# Supplementary Note: Side-Chain Replacements in a Minibinder Against the ATP-Binding Protein YxeO

A tyrosine stands out on the surface considered here. It sits in a loop of the target, with an arginine, an asparagine and a lysine following it directly, so an aromatic ring and positive charge lie side by side. The target is YxeO, a putative amino-acid import ATP-binding protein from bacteria. The binder is a small helical protein, and this note follows replacements in its side chains. All structures and outcomes described here are computed, not measured.

Target sequence: MLEIKNLSKKFGNQQVLDHISLKIEKGKVIAVIGPSGTGKSTLLRCINVLERPEKGTIQLDDQIFDYEKLSKADIQVLRTRTSMVFQNSNLYRNKTALENITTPLTLVKKMPKEEADKIALDLLEKVGVLEKKDAYPETLSGGEKQRVGIARALAVNPDIILFDEPTSALDPELVAGVLDVIKDLAKQHTTMLIVTHEMKFAKNVADEVVFMEGGHIVEMGLAQEVFENPKEERTRQFLSKNNE

Starting binder sequence: MTEDEKLIEDMVENYLDNVEQAPEEDEDEMAEHAEDYIEAELPGLDEELFDRIFRRIMRRRRQ

Co-folded model of the target and the binder:
Amino acid sequence: MLEIKNLSKKFGNQQVLDHISLKIEKGKVIAVIGPSGTGKSTLLRCINVLERPEKGTIQLDDQIFDYEKLSKADIQVLRTRTSMVFQNSNLYRNKTALENITTPLTLVKKMPKEEADKIALDLLEKVGVLEKKDAYPETLSGGEKQRVGIARALAVNPDIILFDEPTSALDPELVAGVLDVIKDLAKQHTTMLIVTHEMKFAKNVADEVVFMEGGHIVEMGLAQEVFENPKEERTRQFLSKNNE
Amino acid sequence: MTEDEKLIEDMVENYLDNVEQAPEEDEDEMAEHAEDYIEAELPGLDEELFDRIFRRIMRRRRQ
Repeated sequence: MLEIKNLSKKFGNQQVLDHISLKIEKGKVIAVIGPSGTGKSTLLRCINVLERPEKGTIQLDDQIFDYEKLSKADIQVLRTRTSMVFQNSNLYRNKTALENITTPLTLVKKMPKEEADKIALDLLEKVGVLEKKDAYPETLSGGEKQRVGIARALAVNPDIILFDEPTSALDPELVAGVLDVIKDLAKQHTTMLIVTHEMKFAKNVADEVVFMEGGHIVEMGLAQEVFENPKEERTRQFLSKNNE
Repeated sequence: MTEDEKLIEDMVENYLDNVEQAPEEDEDEMAEHAEDYIEAELPGLDEELFDRIFRRIMRRRRQ
């Protein structure tokens, strides 16, 4: 179980997140939707401590972390128990698909290479890229690169995976393959927080949906309820323009 | 290139591809952001390799 309370983040004088509170139950999928520039990606980056919020707490099971008082050890826990999948795959260009997955296992977890290879091969099969294990990223499609990135994020066995618009940079014909991998992870009860503009995917795959605007959560609830019977006028307006 | 040099170059280029420019960043904020990025990507990376990546990021950001 992951719970964020009163998370606030500024960049210079601009308040980007303003007292965000959100609870994610283990094995559940939360989709975050809303207009561009409303703090959705910043929320994910604060959770993983890629950005440092000025206020708020995060609870991971029975551990509570205060972002104003994080020690080095606290930050390490947050970073190892969460994984991010970015809009760009961010694969290591000079490493093969297999090596992109094994690198964090061998360098961070100090895992023997033979053990890391077994894990990475299994994950490449799960994401449908096994036959290209020895390929470098320049020879992979954007969809294949993204699926390798998902495998890399899974390899470290995080409590939660944070997806930051995982299909937004892909040509349309490649989107379905990536979404199918995420859908399979949802069926396996992987805990995920997903920022996405794929509204049909959010409606049909997420357990809950959060609509964010202006650095605030405007509305949240069961995915079907938010999409079919939104309570807030701003939610209704957003969905009518983007739910085609 | 050595395996270390390959990783350093890849980490630096990935960082720069993902950096949003902030008009008010000072040297301390840039350093913190770079350190946070490296630790988030490879938590607990050996100090020598960490320092090499960090210094190259800082050099590239300053031009």

The tyrosine is Tyr92 of the target, followed by Arg93, Asn94 and Lys95. In the starting model, the binder's first helix covers this loop: Leu7, Asp10 and Met11 pack on Tyr92, while Asp17 pairs with Arg93 and Glu3 with Lys95. The second helix faces a further basic area, where binder Asp36 forms salt bridges with target Arg52 and Arg79. Binder Leu42, Pro43 and Leu45, in the loop after that helix, reach target Thr80, Pro104, Leu107 and Val108. Each mutant below is compared with the parent, meaning the best design so far.

## The basic patch at Arg79 and Arg52

Glu39Asp, in the binder's second helix, is predicted to strengthen binding, and the replacement is carried into the parent. Glu39 packs on target Arg79 without forming a salt bridge. Asp39 keeps that packing and adds the salt bridge. The likely reason is that the shorter acid pairs better with the arginine from this position.

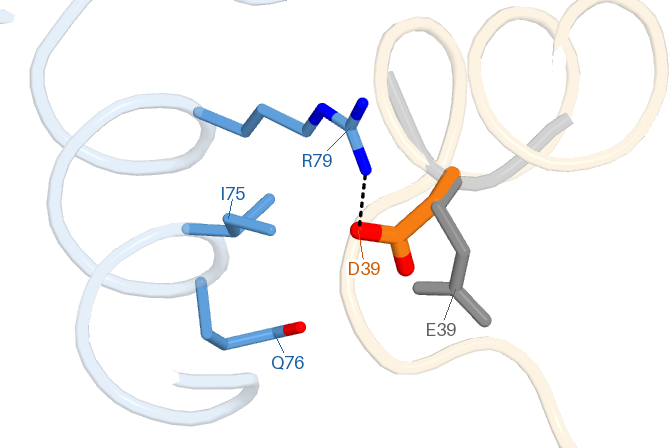
Close-up of Glu39Asp near target Ile75, Gln76 and Arg79, with the old side chain in gray, the new one in orange and the target's residues in blue. Dashes in these pictures mark polar contacts in a single prediction; the discussion ignores those that don't recur across predictions.

The next mutant combines Gln21Gly, in the first helix, with Asp36Glu, in the second. Together they are predicted to be severely damaging, and the parent stays as it was. Residue 21 has no steady contact with the target before or after. Asp36 bridges target Arg52 and Arg79, whereas Glu36 pairs with Arg45 instead and packs on Arg45 and Phe86. Binder Tyr37 also loses its packing on Leu50. The charge is conserved but its partners are not, which may explain part of the loss; the share due to Gly21 is unknown.

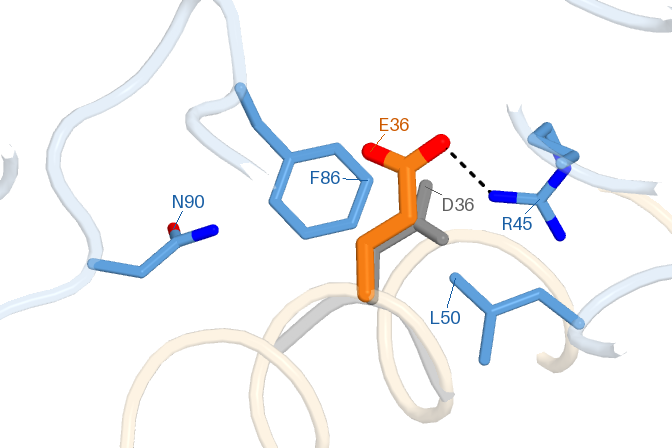
Close-up of Asp36Glu near target Arg45, Leu50, Phe86 and Asn90, with the old binder laid onto the new pose.

## The loop from Asn90 to Lys95

Met1Gln and Asp10Tyr are made together at the loop-facing end of the binder, and the pair is predicted to be severely damaging. The parent is retained. Met1 makes only marginal contact with target Asn94. Asp10 does far more: it packs on Tyr92, Arg93 and Asn94, and its side chain hydrogen-bonds to Asn94 and to the backbone of Arg93 and Asn94. For the mutant, the model finds no placement that can be trusted, so new contacts cannot be read. Replacing a small acid with a bulky, uncharged ring beside basic residues is a plausible cause, though the two replacements are not separated.

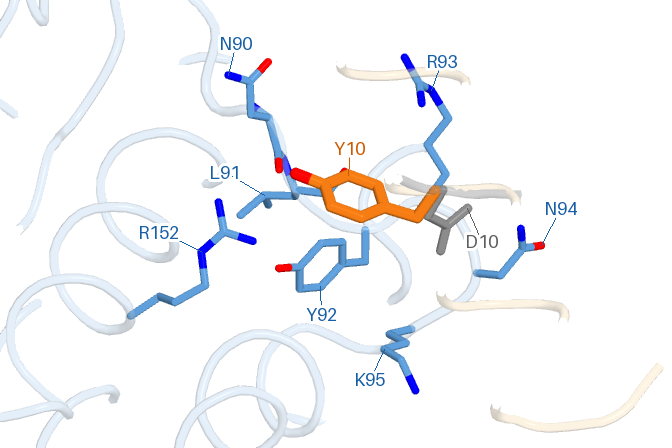
Close-up of Asp10Tyr near target residues Asn90 to Lys95 and Arg152, with the variant laid onto the earlier design's pose.

## The middle of the second helix

Ala40Val is predicted to be advantageous and joins the parent. Ala40 packs on target Arg79 alone, while Val40 packs on Asn48, Leu50 and Arg79. The larger nonpolar side chain probably fills space that alanine leaves open. Elsewhere the changes are mixed: Leu7 gains packing on Thr103, and Tyr37 gains Phe86 and a hydrogen bond to Asn90 but gives up Leu50. Asp36 loses its salt bridge with Arg52, and Lys6 its packing on Asn94.

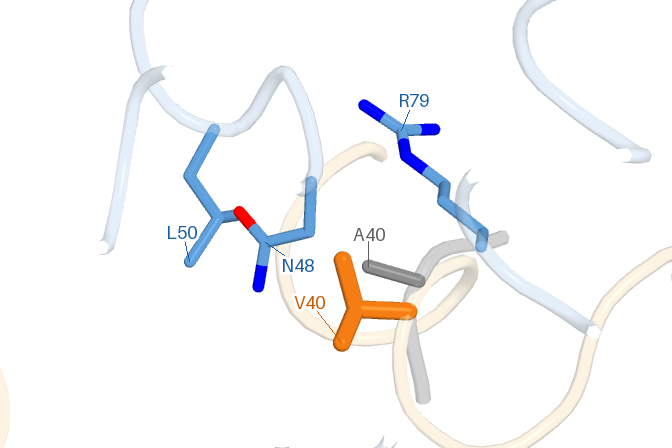
Close-up of Ala40Val near target Asn48, Leu50 and Arg79.

Leu7Trp and Val40Trp place a large aromatic ring in each of the two helices; the double mutant is predicted to weaken binding and is not carried forward. Trp7 keeps the contacts of Leu7 with target Tyr92, Lys95 and Thr103 and adds Leu107. Trp40 leaves Asn48 and Leu50 for a different group that includes Gln76, Thr80, Pro104, Val108 and Val156, while still touching Arg79. The binder settles in a shifted pose, in which Asp17 loses its salt bridge with Arg93. The bulk of the new rings may force that shift, but the model does not show which one matters more.

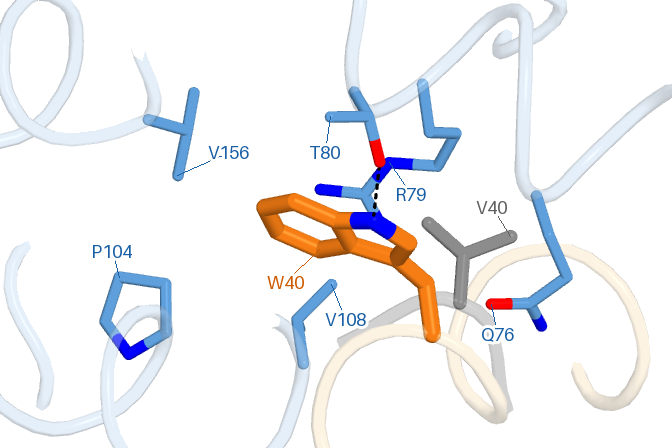
Close-up of Val40Trp near target Gln76, Arg79, Thr80, Pro104, Val108 and Val156, with the old binder laid onto the new pose.

Glu41Lys, one position further along the same helix, is predicted to weaken binding, so the parent keeps Glu41. That glutamate forms a salt bridge with target Arg152. Lys41 instead brings one positive charge near another, and repulsion is the likely problem. The pose shifts as well: Tyr37 loses Phe86 and its hydrogen bond to Asn90, and Leu7 loses Thr103, although Lys6 regains packing on Asn94.

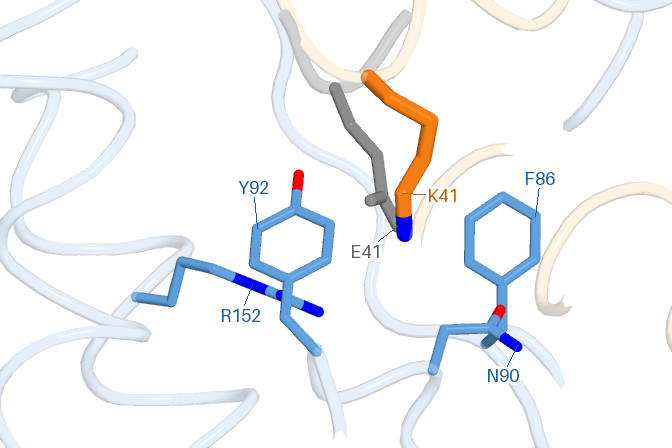
Close-up of Glu41Lys near target Phe86, Asn90, Tyr92 and Arg152.

## The binder's loops and the Glu51 corner

Ala22Tyr lies in the loop between the first two helices, and Leu42Met in the loop after the second. This pair is predicted to strengthen binding, and both replacements enter the parent. Ala22 has no steady contact with the target, whereas Tyr22 hydrogen-bonds to Glu51. Met42 keeps the packing of Leu42 on Tyr92 and Val108 but gives up Thr103 and Pro104. Glu32 also gains a salt bridge with Arg52, while Glu41 loses the one with Arg152. The new polar contact at Glu51 is a reasonable explanation, yet the benefit cannot be assigned to either replacement alone.

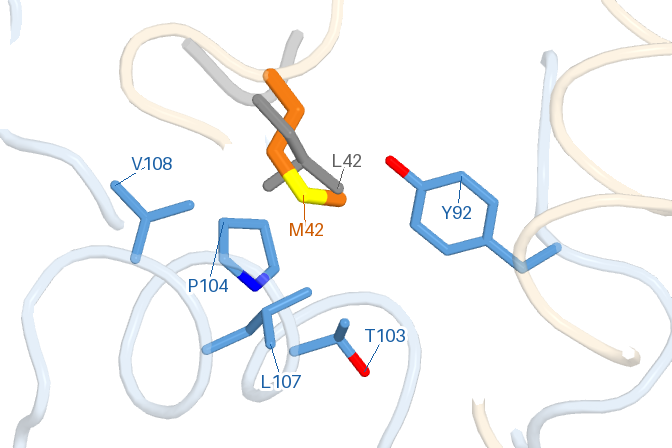
Close-up of Leu42Met near target Tyr92, Thr103, Pro104, Leu107 and Val108.

Asn18Tyr in the first helix is combined with His33Arg and Glu41Val in the second. The triple mutant is predicted to be advantageous and becomes the parent. Asn18 hydrogen-bonds to target Asn90; Tyr18 gives that up and packs on Leu50 and Phe86. His33 hardly meets the target, but Arg33 forms a salt bridge with Glu51. At residue 41, the packing on Phe86 survives while the glutamate's hydrogen bond to Asn90 is lost. More nonpolar packing and a new pair of opposite charges both suit the result, and the model gives no way to divide the gain among the three.

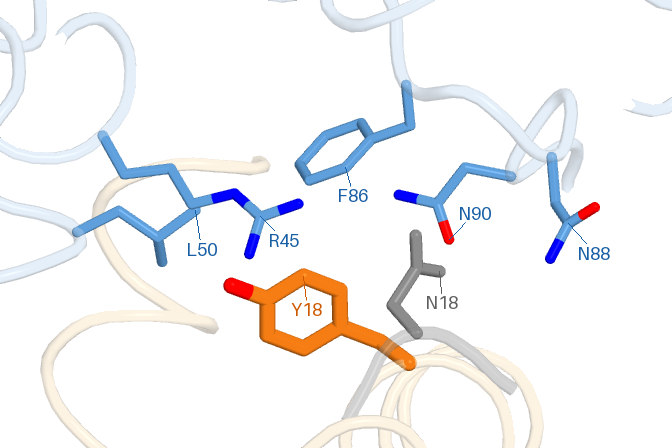
Close-up of Asn18Tyr near target Arg45, Leu50, Phe86, Asn88 and Asn90.

Leu7Tyr, Tyr22His and Asp36Tyr are then tested together, and the combination is predicted to be severely damaging. None of them is kept. In the parent, Leu7 packs on target Tyr92 and Lys95, Tyr22 hydrogen-bonds to Arg45 and Glu51, and Asp36 bridges Arg52 and Arg79. The mutant yields no dependable pose, so its contacts offer no explanation. The loss of Asp36's negative charge beside two arginines may contribute, but the three effects remain entangled.

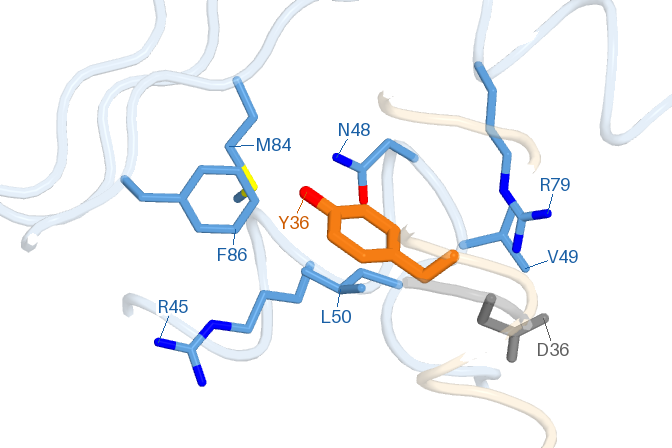
Close-up of Asp36Tyr near target Arg45, Asn48, Val49, Leu50, Arg79, Met84 and Phe86, with the variant laid onto the earlier design's pose.

## Both helices across the site

Asp10Asn changes a single side chain at the Tyr92 loop and is predicted to weaken binding; the parent keeps Asp10. Asn10 still packs on target Tyr92 and Asn94 and still hydrogen-bonds to the backbone of Arg93 and Asn94. It loses the packing on Arg93 and the hydrogen bond to the side chain of Asn94. The two residues are close in size, so the missing negative charge in this basic region is the probable reason.

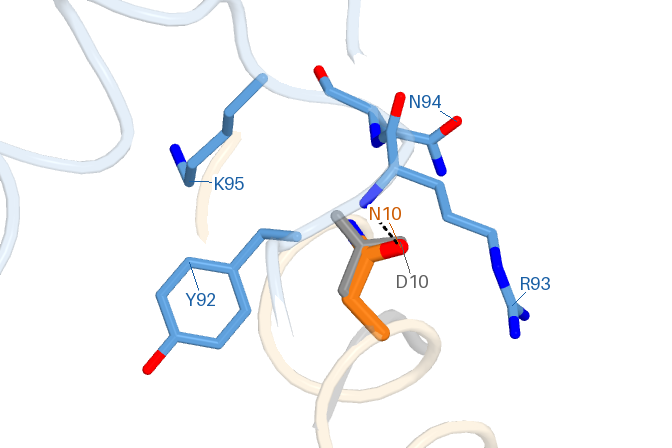
Close-up of Asp10Asn near target Tyr92, Arg93, Asn94 and Lys95.

Glu32Gln and Asp39Val remove two acids from the second helix. The pair is predicted to be severely damaging, and neither replacement is adopted. Gln32 packs on target Arg45 rather than Arg52. Val39 still packs on Arg79, and now on Leu50, but cannot form the salt bridge that Asp39 makes with Arg79. The pose shifts, costing Glu3 its salt bridge with Lys95, while Asn14 picks up new contacts with Tyr92, Arg93 and Asn94. Loss of charge opposite the arginines is a likely factor, though this mutant does not say which acid matters more.

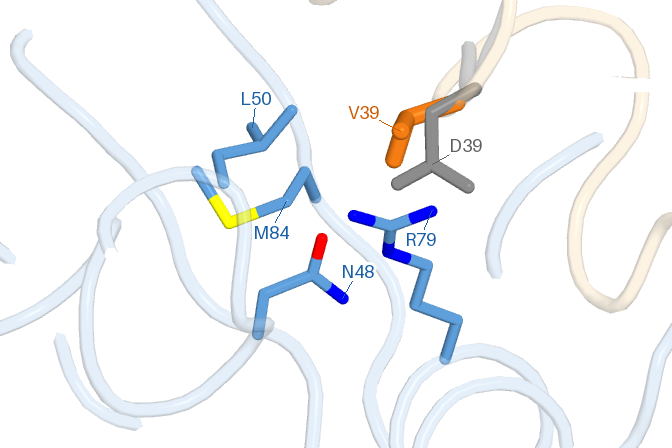
Close-up of Asp39Val near target Asn48, Leu50, Arg79 and Met84, with the old binder laid onto the new pose.

Leu49Ile, at the start of the third helix, is predicted to be tolerated, with binding about equal to the parent's. The parent is left unchanged. Both side chains pack on target Leu107. They are nonpolar and equal in size, which probably explains why the exchange matters so little.

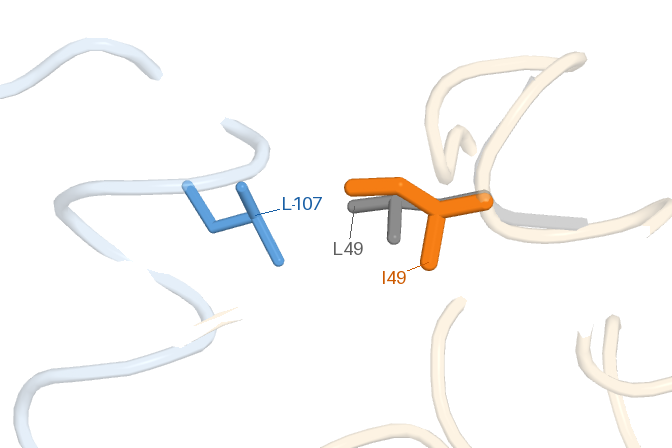
Close-up of Leu49Ile near target Leu107.

Tyr37Asn, in the second helix, is predicted to weaken binding greatly, so Tyr37 stays. The tyrosine packs on target Leu50 and hydrogen-bonds to Asn90. Asn37 still reaches Leu50 but loses the bond to Asn90. Neighboring contacts go too: Tyr18 with Leu50, Tyr22 with Glu51, and Val41 with Phe86. The smaller side chain, without an aromatic ring, probably leaves this part of the interface poorly filled.

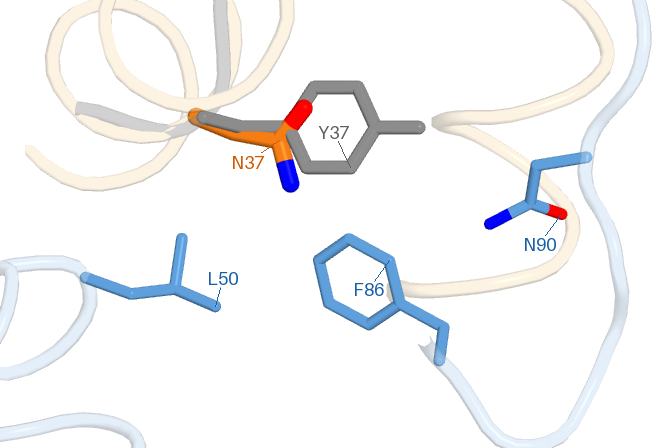
Close-up of Tyr37Asn near target Leu50, Phe86 and Asn90.

Glu3Asp and Asn14Tyr in the first helix are joined by Val41Thr in the second, and the mutant is predicted to weaken binding. The parent is retained. Asp3 only grazes Asn94 and no longer pairs with target Lys95. Tyr14 keeps packing on Asn90 and a hydrogen bond to the backbone of Leu91, but loses the hydrogen bond to Arg93. Thr41 loses the packing on Phe86. Asp10 exchanges its contacts with Asn94 for a salt bridge with Arg93, which does not offset the rest in the prediction. Losing the Lys95 charge pair may matter, but the replacements cannot be ranked against one another.

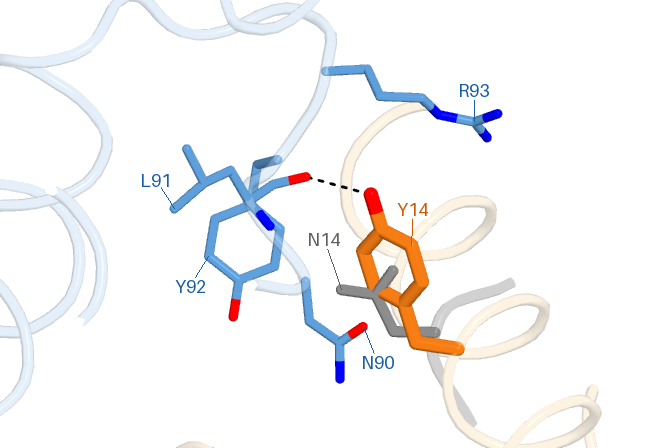
Close-up of Asn14Tyr near target Asn90, Leu91, Tyr92 and Arg93.

Glu13Gly, Glu32Gln and Asp36Ser take three acids out at once, and the combination is predicted to be tolerated, leaving binding about where it was. It does not replace the parent. Gly13 barely meets target Arg93, where Glu13 forms a salt bridge. Gln32 loses steady contact with the target, and Ser36 packs on Leu50 in place of its salt bridges with Arg52 and Arg79. The lost contacts would suggest a weaker binder, so they do not explain this result.

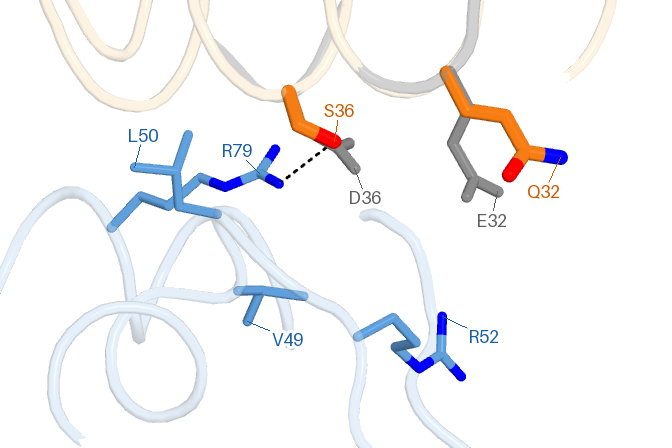
Close-up of Asp36Ser and Glu32Gln near target Val49, Leu50, Arg52 and Arg79.

Leu7Arg, in the first helix, is predicted to be severely damaging, and the parent keeps its leucine. Leu7 packs on target Tyr92 and Lys95. Arg7 packs on Leu107 instead and sets its positive charge near that of Lys95. Like charges repel, which is the simplest reading of the loss. Asn14 also drops its hydrogen bond to the backbone of Leu91.

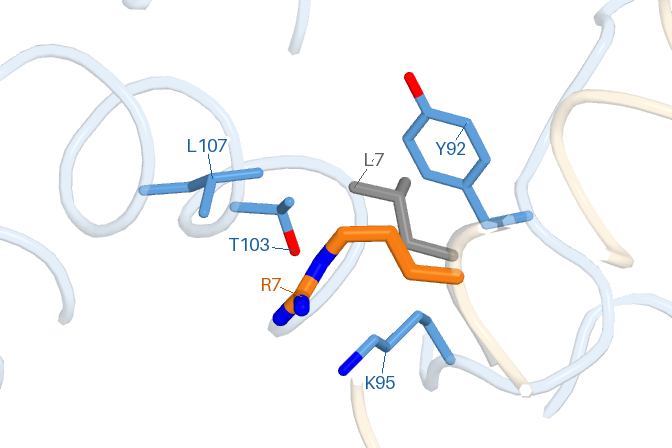
Close-up of Leu7Arg near target Tyr92, Lys95, Thr103 and Leu107.

Tyr37Ile and Val40Leu alter neighboring parts of the second helix, and together they are predicted to be severely damaging. Neither is carried forward. Ile37 hardly touches target Leu50 and loses the hydrogen bond to Asn90. Leu40 keeps Asn48 and Leu50 but trades Arg79 for Phe86. Arg33 gains a hydrogen bond to the backbone of Leu50, while Tyr22 loses the one to Arg45. Isoleucine lacks both the ring and the polar group of tyrosine, a likely cause, although Leu40 could also contribute.

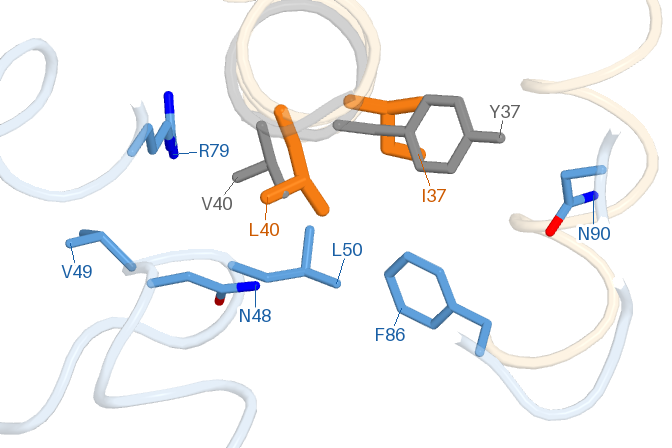
Close-up of Val40Leu and Tyr37Ile near target Asn48, Val49, Leu50, Arg79, Phe86 and Asn90.

Asp17Ile, in the first helix, is predicted to be tolerated, and the parent does not change. Asp17 forms a salt bridge with target Arg93; Ile17 loses it and only brushes Asn88. The lost salt bridge leaves little trace in the prediction, and the contacts do not show why. Other binder acids near Arg93 may cover for it.

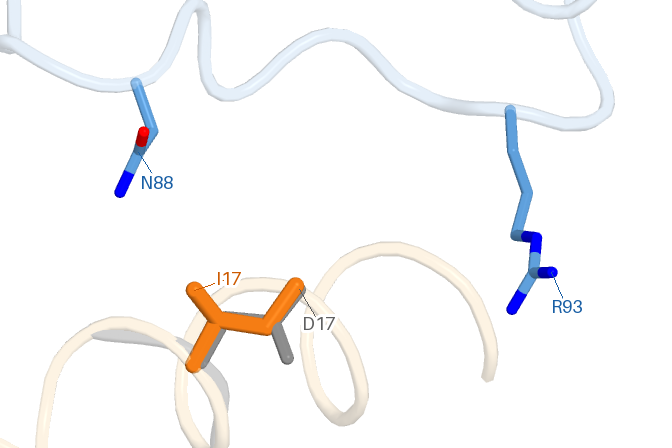
Close-up of Asp17Ile near target Asn88 and Arg93.

## The complete interface

The best design overall is the one that gained Asn18Tyr, His33Arg and Glu41Val on top of Glu39Asp, Ala40Val, Ala22Tyr and Leu42Met. Its predicted binding is much stronger than that of the starting design, and its modelled interface is confident.

Best binder sequence: MTEDEKLIEDMVENYLDYVEQYPEEDEDEMAERAEDYIDVVMPGLDEELFDRIFRRIMRRRRQ

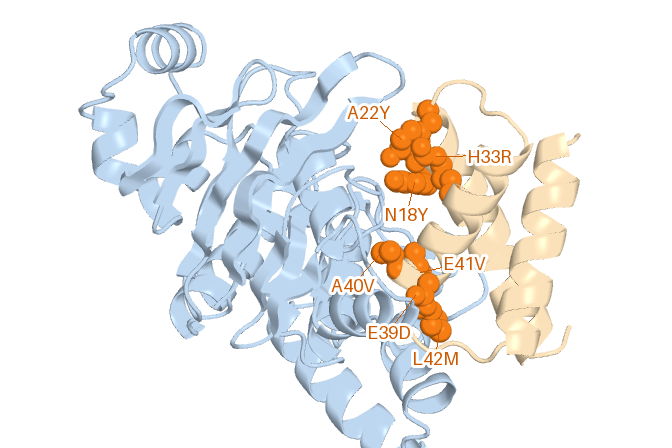
The whole complex, with the target in pale blue, the binder in pale orange and the side chains that differ from the start as orange spheres.

## What this target wants from a binder

The predictions favor a binder that meets the Tyr92 loop with a nonpolar side chain at residue 7 and an acid at residue 10. Leucine serves well at 7, and a positive charge there is best avoided, since Arg7 alone is strongly damaging. Larger aromatic rings at 7 appear only in mutants that fare worse, always with other replacements. Aspartate at 10 is preferred even to the similar asparagine.

In the second helix, Tyr37 looks like a central position: asparagine alone costs a great deal, and isoleucine does poorly in company with Leu40. Residue 40 favors valine over alanine, while tryptophan and leucine there occur only in weaker combinations. Aspartate at 39 is favored over glutamate opposite Arg79, and valine at that position belongs to a strongly damaging pair. Residue 41 should not carry a lysine. Valine works there within an advantageous group, and threonine falls in a weaker one.

Not every salt bridge carries equal weight. Asp17 can be lost with little predicted effect, and Glu13, Glu32 and Asp36 can be replaced together by glycine, glutamine and serine at little cost. Glutamate or tyrosine at 36 is less promising, though both were tested only alongside other changes. Around Glu51, Tyr22 and Arg33 offer suitable polar and positive partners, but each arrived with other replacements, so their separate value is unproven. Leu107 accepts either leucine or isoleucine from residue 49.

Overall, the predictions favor acids placed selectively against the target's arginines and lysine, well-filled nonpolar and aromatic contacts around Leu50, Phe86 and Tyr92, and no added positive charge near Lys95 or Arg152.